The starting design is a 64-residue minibinder that lays two helices against vacuolar protein-sorting-associated protein 25, an insect subunit of the ESCRT-II complex. Every structure and binding outcome here comes from computation, and none from experiment.

The target sequence: MDDFDWPWEYNFPPFFTIQLHGKTKELQLSVWTNLVLKYFRHHRESQYTIGDEIVLFSNQQIQRKLSNDGILLILEELEKSGNAAPVDKKRLQWEIYWHPLDEWGNIIYQWASDNGMTNTVCTLYEISQGESSANEEFFGLDQSVLVKALKTLQAKQKCELMSFDDNEGVKFF

The starting binder: QEEEEEEEEREELEELADELYFELLELARRAKKAKDEEEKKELKKKIFILIEAWDEVIERLESQ

In silico complex, binder last:
């Protein structure tokens, strides 16, 4: 079914018990964080709730799964690099950014610049769902992530977010 | 004193888990590269035994 390219560590039973100390923890987290980003990029998903059982964290063939505490350790490591953030106070609901938000912003800005869209208004729909963006990495990006990425550009004065006629838009400069 | 003994035991178990992890990595690497089916079979037997030891060490760490 899934054509995802699983690393060999996914079939290594100790991989599913994150060590709390030592050299092993750093090795495990390095591999896990890379795997998480590849998995979410492959499926083009950005949302994960701790407690959800997904094949990423549970390998039934070898009867091993990460604990919720282990998953949290991985997500917090991703947070340090700008690749994940919680969206609730209990830190149970997470967004995964396989590009950090400022990198997403730069990618979108470059696309707008390359397509002569500066100093005009684009809708958020046009960016995430439009025909001109259909082959771009940000196509189908969740709107919550898209808005956050555009806010990084707005903070740099490279765009302005706006609302009009029940639509949300952005003007790139 | 009892807390000190528990801390020493935890540290010893953590070191053992670390040692088992890296030994299992080496055995897995050798088993993947082994061309002789008898050698591969023996490596897998050793891996199975050490995974059970690993599980026991982890269980003891989690019970503390």
């Amino acid at each position: 079914m899934d054509d995802f390219d699983w690393p060999w560590e996914y079939n290594f039973p100790p991989f599913f018990t994150i060590q709390l100390h030592g050299k092993t923890k750093e090795l495990q987290l390095s591999v896990w964080t890379n795997l998480v980003l590849k998995y979410f990029r492959h499926h083009r998903e950005s949302q994960y709730t701790i407690g959800d059982e997904i094949v990423l964290f549970s390998n039934q063939q070898i009867q091993r799964k990460l604990s919720n505490d282990g998953i949290l350790l991985i997500l917090e490591e991703l947070e340090k690099s700008g690749n994940a953030a919680p969206v609730d106070k209990k830190r149970l609901q997470w967004e995964i950014y396989w590009h950090p938000l400022d990198e997403w912003g730069n990618i979108i800005y470059q696309w707008a610049s390359d397509n002569g869209m500066t100093n005009t208004v684009c809708t958020l729909y046009e960016i995430s769902q439009g025909e001109s963006s259909a082959n771009e990495e940000f196509f189908g990006l969740d709107q919550s992530v898209l808005v956050k990425a555009l806010k990084t550009l707005q903070a740099k004065q490279k765009c302005e977010l706006m609302s009009f006629d029940d639509n949300e838009g952005v003007k790139f400069f | 004193q009892e807390e000190e003994e528990e801390e020493e035991e935890r540290e010893e178990l953590e070191e053992l888990a670390d040692e088992l992890y890296f030994e299992l990595l080496e055995l897995a690497r050798r088993a993947k590269k082994a061309k002789d089916e008898e050698e591969k079979k023996e490596l897998k037997k050793k891996i199975f035994i050490l995974i059970e030891a690993w599980d026991e060490v982890i269980e003891r760490l989690e019970s503390q």

On the binder's first helix, Glu14 and Asp18 hydrogen bond to target His21 and Thr24 respectively. Binder Tyr21 lies among target Phe12, Pro14, Thr24 and Gln28, and binder Phe22 leans on target Thr24 and Leu27. Further along, binder Leu24 and Leu25 meet target Phe12, with Leu25 also reaching target Trp8. From the second helix, Ile51 rests on target Pro13, Trp54 covers target Pro14, Thr17 and Gln19, Ile58 touches target Thr17, and Asp55 forms a salt bridge with target Arg64.

The first variant swaps glutamate 14 to serine and phenylalanine 22 to histidine, and predicted affinity rises. Ser14 gives up the glutamate's packing against target His21 but hydrogen bonds to it through both backbone and side chain. His22 lets go of target Leu27 and adds a hydrogen bond to target Thr24, which a phenyl ring cannot offer. Nearby, binder Asp18 settles against target His21, binder Tyr21 trades target Gln28 for Gln19, and binder Trp54 loses that same Gln19. Smaller polar groups seem to suit this edge, though the credit cannot be divided. Both swaps are carried forward.

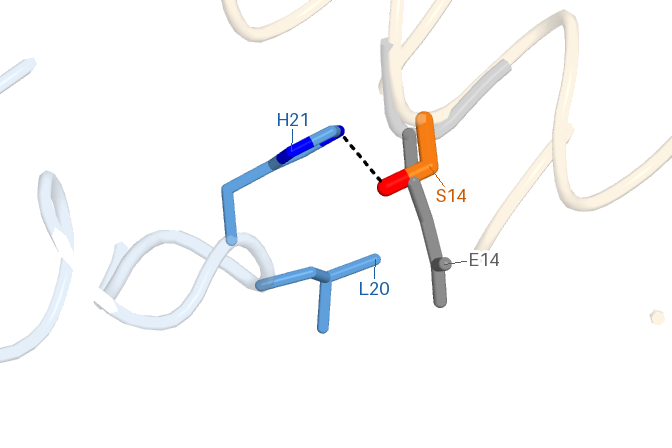
Glutamate 14 to serine, with the old side chain in gray, the new one in orange, and target Leu20 and His21 in blue. In every panel, a dashed line is a polar contact in that particular model; the discussion ignores those that don't recur across predictions.

Serine 14 to leucine, tyrosine 21 to glutamine and alanine 28 to tryptophan: a far worse binder by prediction, with no dependable placement on the target. Leucine has no hydroxyl for target His21, glutamine removes the ring spanning target Phe12, Pro14, Gln19 and Thr24, and tryptophan puts great bulk where a methyl meets target Phe12. Any of these could be responsible, and none is kept.

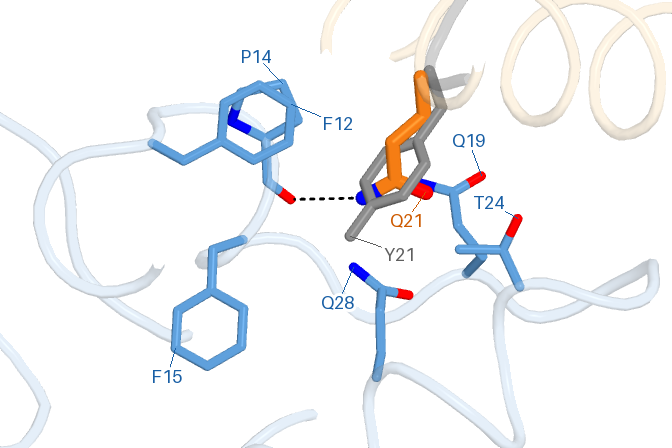
Tyrosine 21 to glutamine, among target Phe12, Pro14, Phe15, Gln19, Thr24 and Gln28.

With arginine 29 to leucine, modelled binding improves over the running best. Both side chains lie against target Trp8, so the likely gain is a compact, uncharged partner for the indole. Elsewhere, binder Tyr21 regains target Gln28, binder Trp54 regains target Gln19 and binder Ile51 reaches target Pro14, while the Ser14 side chain loses its hydrogen bond to target His21. The leucine stays.

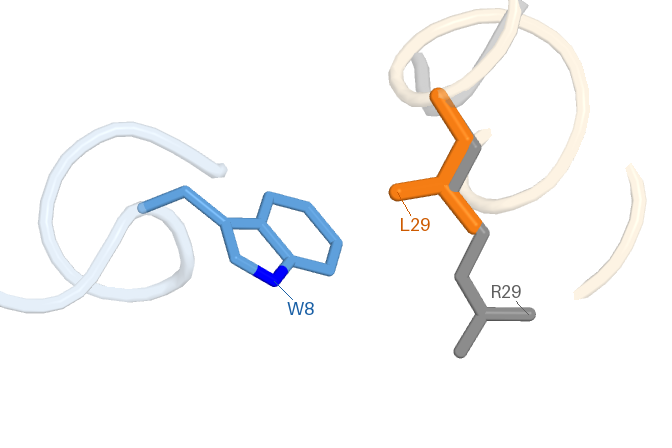
Arginine 29 to leucine, beside target Trp8.

The next swap is alanine 28 to phenylalanine, and computed affinity rises. The alanine reaches only target Phe12, whereas the ring also meets target Trp8 and Asn11. It probably fills space that the methyl leaves open over this aromatic patch, burying more nonpolar surface. Phe28 joins the running best.

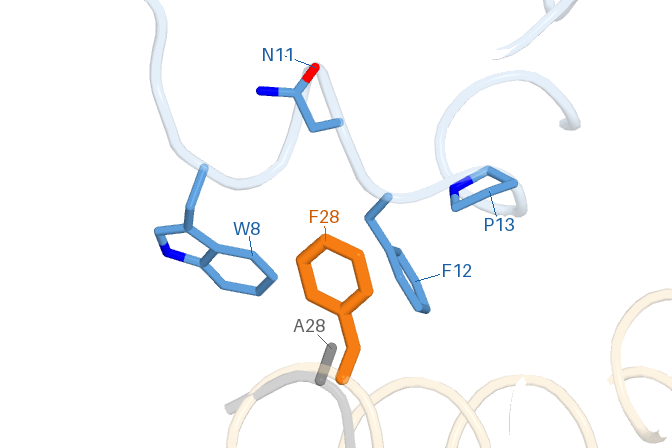
Alanine 28 to phenylalanine, with target Trp8, Asn11, Phe12 and Pro13.

Alanine 17 to lysine with lysine 32 to arginine: a much poorer predicted binder. Arg32 lies on target Trp8 just as the lysine does. Ala17 only grazes target Gln19, and Lys17 hydrogen bonds to it, but binder Asp18 loses its hold on target His21 and Thr24, and binder Tyr21 loses target Gln19. The new bond appears to come at the expense of established neighbours, and the pair is dropped.

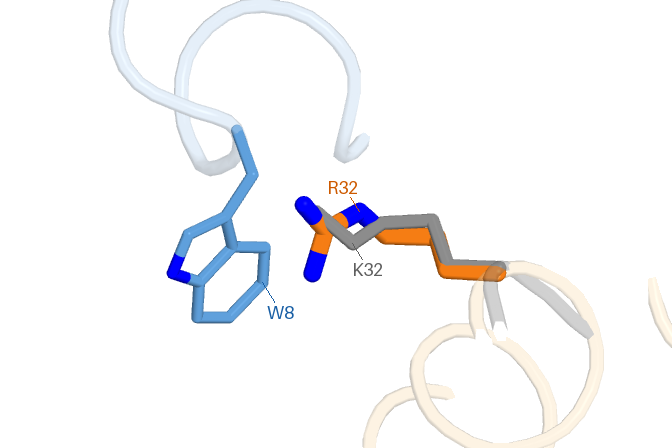
Lysine 32 to arginine, next to target Trp8.

On changing aspartate 18 to alanine, predicted binding deteriorates versus the running best. The aspartate sits against target His21 and hydrogen bonds to target Thr24, while the alanine merely brushes target Gln19. Since this swap comes alone, it suggests that the carboxylate does useful work at this polar spot. Asp18 is retained.

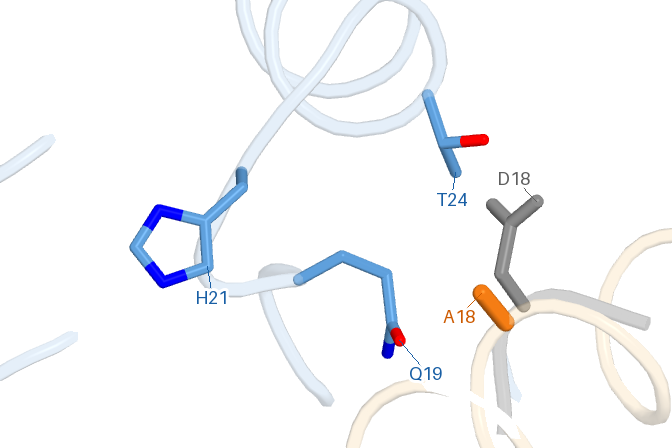
Aspartate 18 to alanine, with target Gln19, His21 and Thr24.

Another variant takes alanine 17 to lysine and leucine 29 to aspartate, and expected affinity falls steeply. No reliable pose emerges, so there are no new contacts to read. Aspartate would put a charge where leucine covers target Trp8, and lysine would add length and charge beside target Gln19. Either could hurt, and both are discarded.

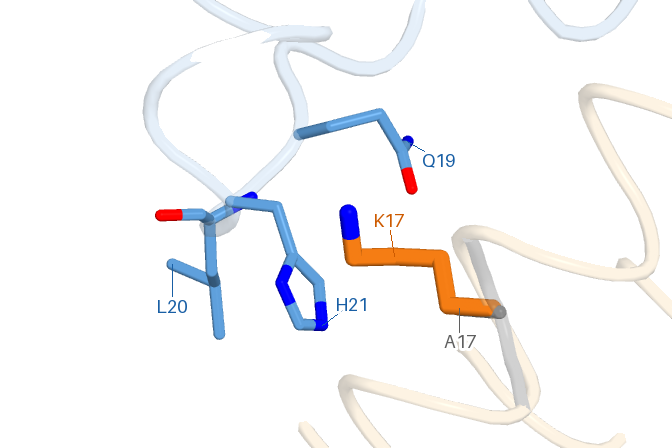
Alanine 17 to lysine, with the variant laid onto the earlier design's pose near target Gln19, Leu20 and His21.

Alanine 17 to leucine, phenylalanine 28 to leucine and leucine 29 to phenylalanine: a far weaker binder as modelled. Leu17 does rest on target Gln19, but binder Tyr21 loses that residue and binder Asp18 comes off target His21. Leu28 keeps target Trp8 and Phe12 without reaching Asn11, and Phe29 finds no lasting contact in place of the leucine's with target Trp8. All the new residues are hydrophobic, so shape and placement seem to matter beyond greasiness. The running best stands.

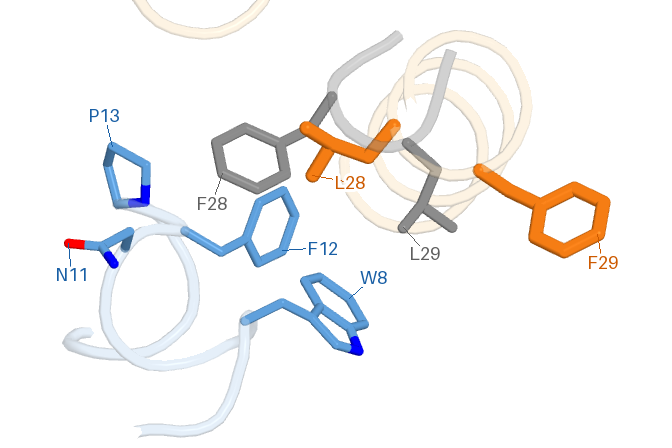
Phenylalanine 28 to leucine and leucine 29 to phenylalanine, with target Trp8, Asn11, Phe12 and Pro13.

With isoleucine 51 to tryptophan, computed binding deteriorates sharply against the running best. The isoleucine fits against target Pro13 and Pro14, whereas the tryptophan variant cannot be placed with confidence. Consecutive prolines make a rigid surface, which plausibly cannot yield to an indole. Ile51 remains.

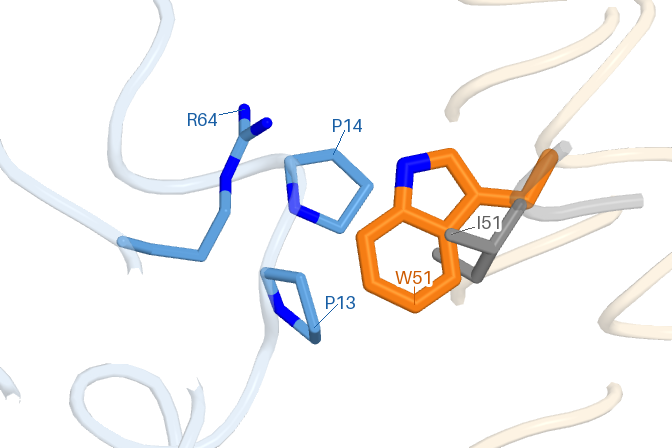
Isoleucine 51 to tryptophan, near target Pro13, Pro14 and Arg64.

The binder is next modified through aspartate 18 to tyrosine, histidine 22 to tyrosine and tryptophan 54 to arginine, and its predicted affinity plunges. Large rings replace the side chains that hydrogen bond to target Thr24, and a flexible cation replaces the indole over target Pro14, Thr17 and Gln19. With no trustworthy pose the damage cannot be traced to one swap, and all are left behind.

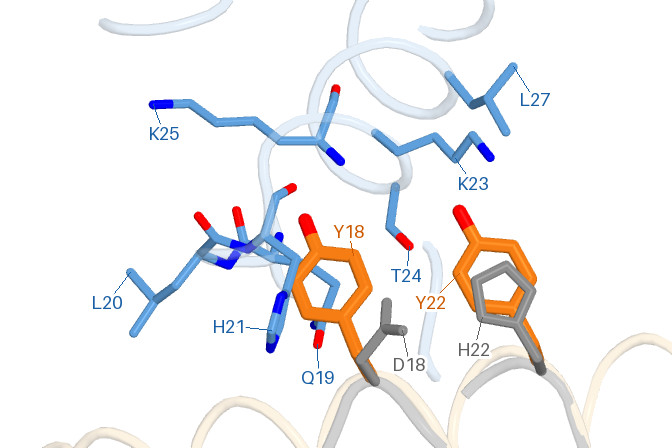
Aspartate 18 and histidine 22 to tyrosine, with the variant laid onto the earlier design's pose near target His21, Lys23, Thr24 and Leu27.

Lysine 32 to arginine, tryptophan 54 to histidine and isoleucine 58 to histidine: a better binder by prediction. Arg32 stays on target Trp8. His54 keeps the tryptophan's contacts with target Pro14 and Thr17 and now hydrogen bonds to target Gln19. Where Ile58 touches only target Thr17, His58 extends to target Gln19 and Leu20 and also hydrogen bonds to the glutamine. Binder Leu61 picks up target Leu20, although binder Tyr21 slips off target Gln28. Imidazoles can both pack and hydrogen bond, which probably suits this partly polar loop, but no swap is isolated. All three enter the running best.

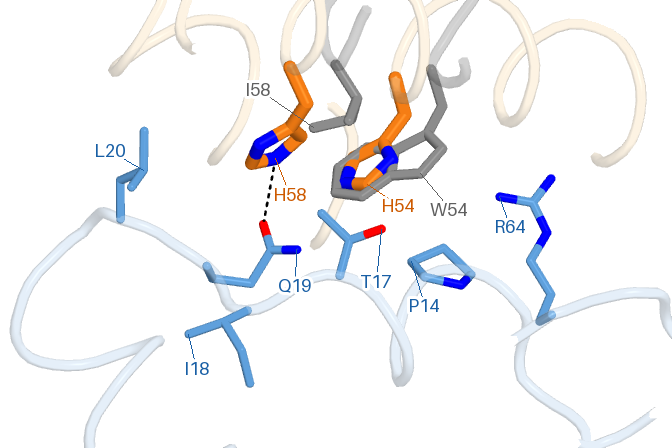
Tryptophan 54 and isoleucine 58 to histidine, with target Pro14, Thr17, Ile18, Gln19, Leu20 and Arg64.

After alanine 17 to lysine and histidine 22 to aspartate, modelled binding falls far below the running best. His22 by now simply rests against target Thr24, and aspartate replaces that ring with a short, charged group, while lysine again lengthens the side chain near target Gln19. The complex is too uncertain to show which matters, and neither swap is adopted.

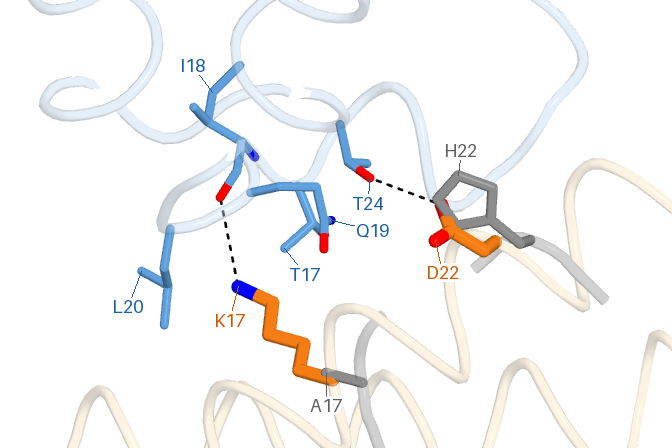
Alanine 17 to lysine and histidine 22 to aspartate, with target Thr17, Ile18, Gln19, Leu20 and Thr24.

A further variant combines aspartate 18 to threonine, tyrosine 21 to leucine and arginine 32 to methionine, and computed affinity drops heavily. The old residues engage target His21 and Thr24, the surface around target Phe12 and Pro14, and target Trp8, respectively. The new ones yield no convincing pose and are rejected. As with glutamine earlier, replacing binder Tyr21 accompanies a collapse, which hints that its broad ring matters, though other swaps confound both cases.

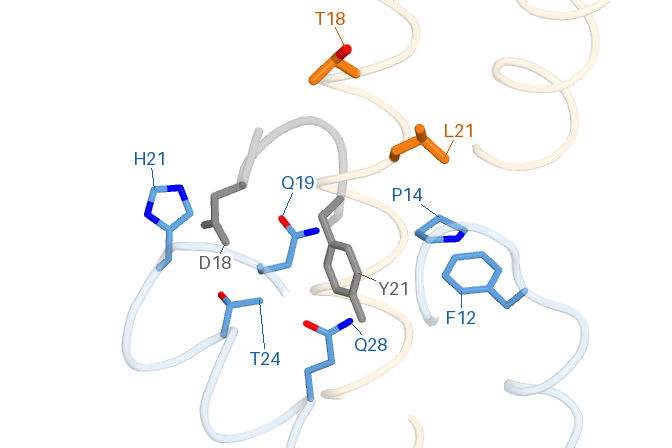
Tyrosine 21 to leucine and aspartate 18 to threonine, among target Phe12, Pro14, Gln19, His21, Thr24 and Gln28.

Glutamate 56 to alanine: essentially no change in predicted binding. Neither side chain makes a lasting contact with the target, so the charge here seems irrelevant to the interface. The running best keeps its glutamate.

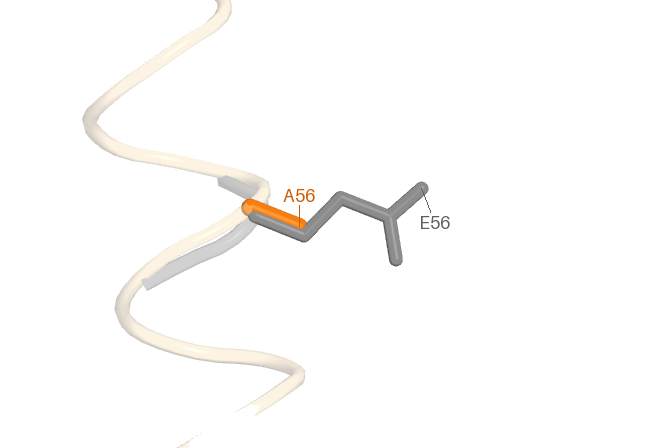
Glutamate 56 to alanine, with no target residue close enough to draw.

With serine 14 to asparagine and aspartate 18 to alanine, expected binding weakens relative to the running best. Ser14 at this stage only skims target Leu20, and the asparagine reaches target His21. Ala18, however, gives up that histidine and the hydrogen bond to target Thr24, which it hardly touches. The added contact apparently cannot make up for the missing aspartate, and the variant is set aside.

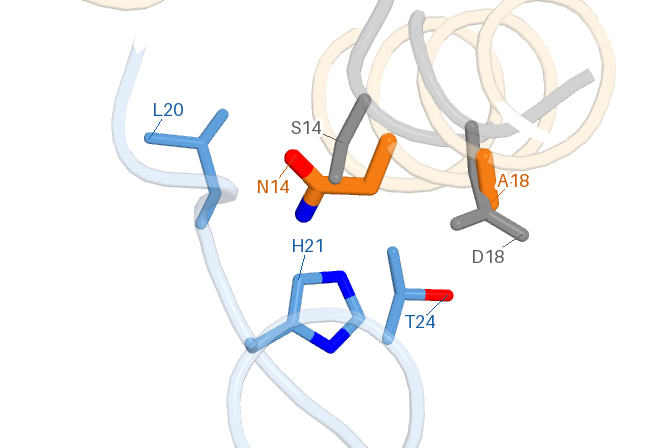
Aspartate 18 to alanine and serine 14 to asparagine, with target Leu20, His21 and Thr24.

Now alanine 17 to lysine comes alone, and predicted affinity falls a long way. The binder adopts a different pose, in which the lysine has no steady partner, whereas the alanine lies just within reach of target Gln19. This swap is therefore enough by itself to spoil the modelled interface. Lysine and leucine here both coincided earlier with lost contacts at binder Asp18 and Tyr21, so a shortage of room is a reasonable inference. Ala17 stays.

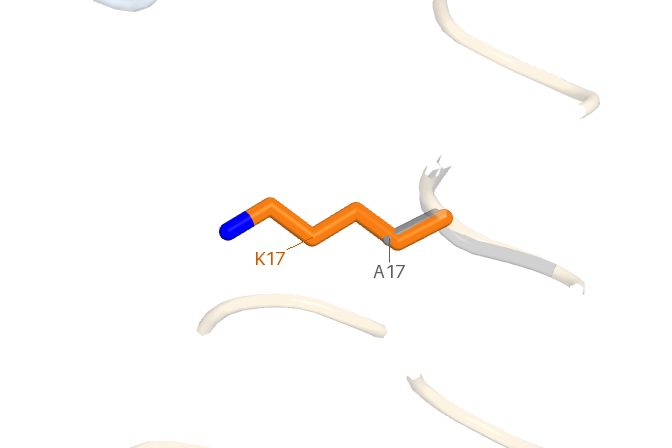
Alanine 17 to lysine, with the old binder laid onto the variant's pose and no target residue close enough to draw.

Phenylalanine 28 to tyrosine: about the same computed binding. The ring still meets target Trp8, Asn11 and Phe12, and the hydroxyl adds a hydrogen bond to the backbone of target Asn11. That bond may only repay the cost of taking the hydroxyl out of water. Phe28 is kept.

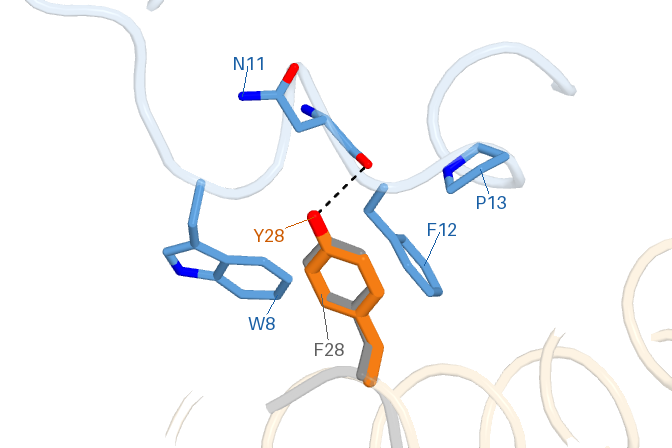
Phenylalanine 28 to tyrosine, beside target Trp8, Asn11, Phe12 and Pro13.

With glutamine 1 to serine, alanine 17 to lysine and aspartate 18 to alanine, predicted binding deteriorates greatly versus the running best. Binder position 1 has no stable contact before or after. The pose changes, the aspartate's contacts with target His21 and Thr24 vanish, and neither Lys17 nor Ala18 holds on to the target. Each of those two swaps is unfavorable alone, so they probably account for the result. Nothing is carried forward.

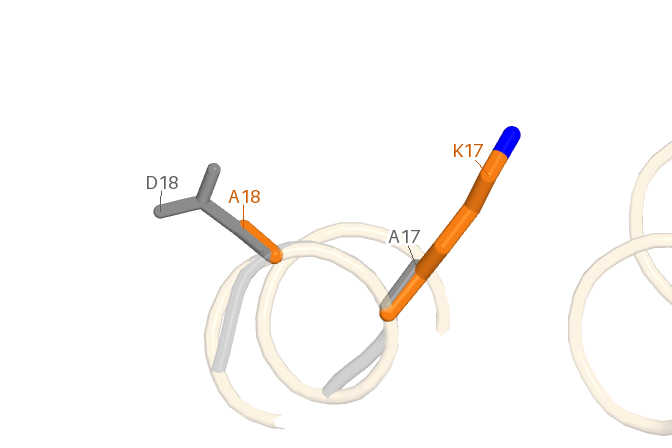
Aspartate 18 to alanine and alanine 17 to lysine, with the old binder laid onto the variant's pose and no target residue near enough to draw.

The binder then takes histidine 22 to glutamine, and its modelled affinity holds steady. Packing against target Thr24 becomes a hydrogen bond to it, while binder Leu24 loses target Pro14. Either neutral polar side chain seems acceptable here, and His22 remains.

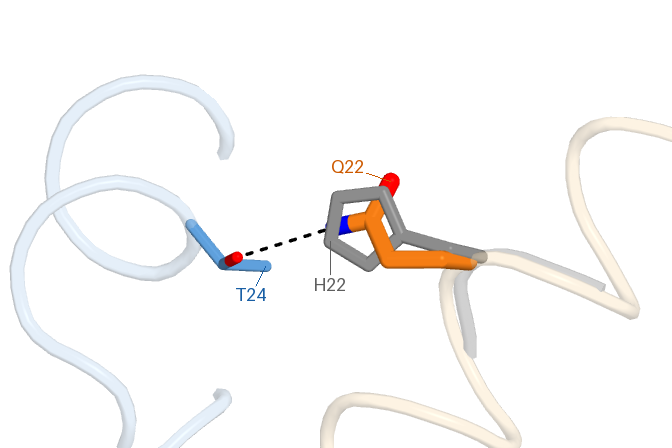
Histidine 22 to glutamine, beside target Thr24.

The best design overall thus carries Ser14, His22, Phe28, Leu29, Arg32, His54 and His58. It is predicted to bind far better than the start, with a confidently modelled interface.

Its sequence: QEEEEEEEEREELSELADELYHELLELFLRARKAKDEEEKKELKKKIFILIEAHDEVHERLESQ

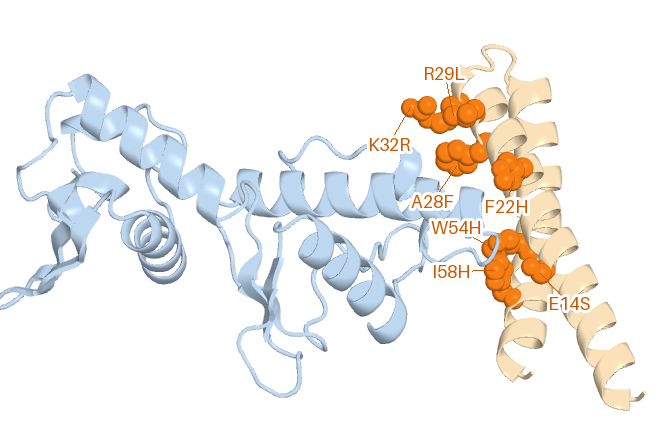
The whole final complex, with the target in pale blue, the binder in pale orange and the side chains that differ from the start as orange spheres.

The predictions favor a binder that matches each part of this surface in kind. Over target Trp8 and Phe12, they favor nonpolar cover from binder Leu24, Leu25 and Leu29, with phenylalanine or tyrosine at 28 and a long side chain such as arginine at 32. In the middle, the favored designs keep the ring of binder Tyr21, the modest bulk of binder Ile51 against target Pro13, and the salt bridge from binder Asp55 to target Arg64. From target Thr17 to Thr24, the preference is for side chains that can both pack and hydrogen bond: aspartate at binder position 18, histidine or glutamine at 22, and histidines at 54 and 58, though these last were only tried together. Binder Leu61 finishes that edge against target Leu20.

The predictions argue most directly against lysine at binder position 17, where alanine fares best, tryptophan at 51 and alanine at 18. Less certainly, because those swaps never came alone, they discourage replacing binder Tyr21 or putting aspartate at 22 or 29.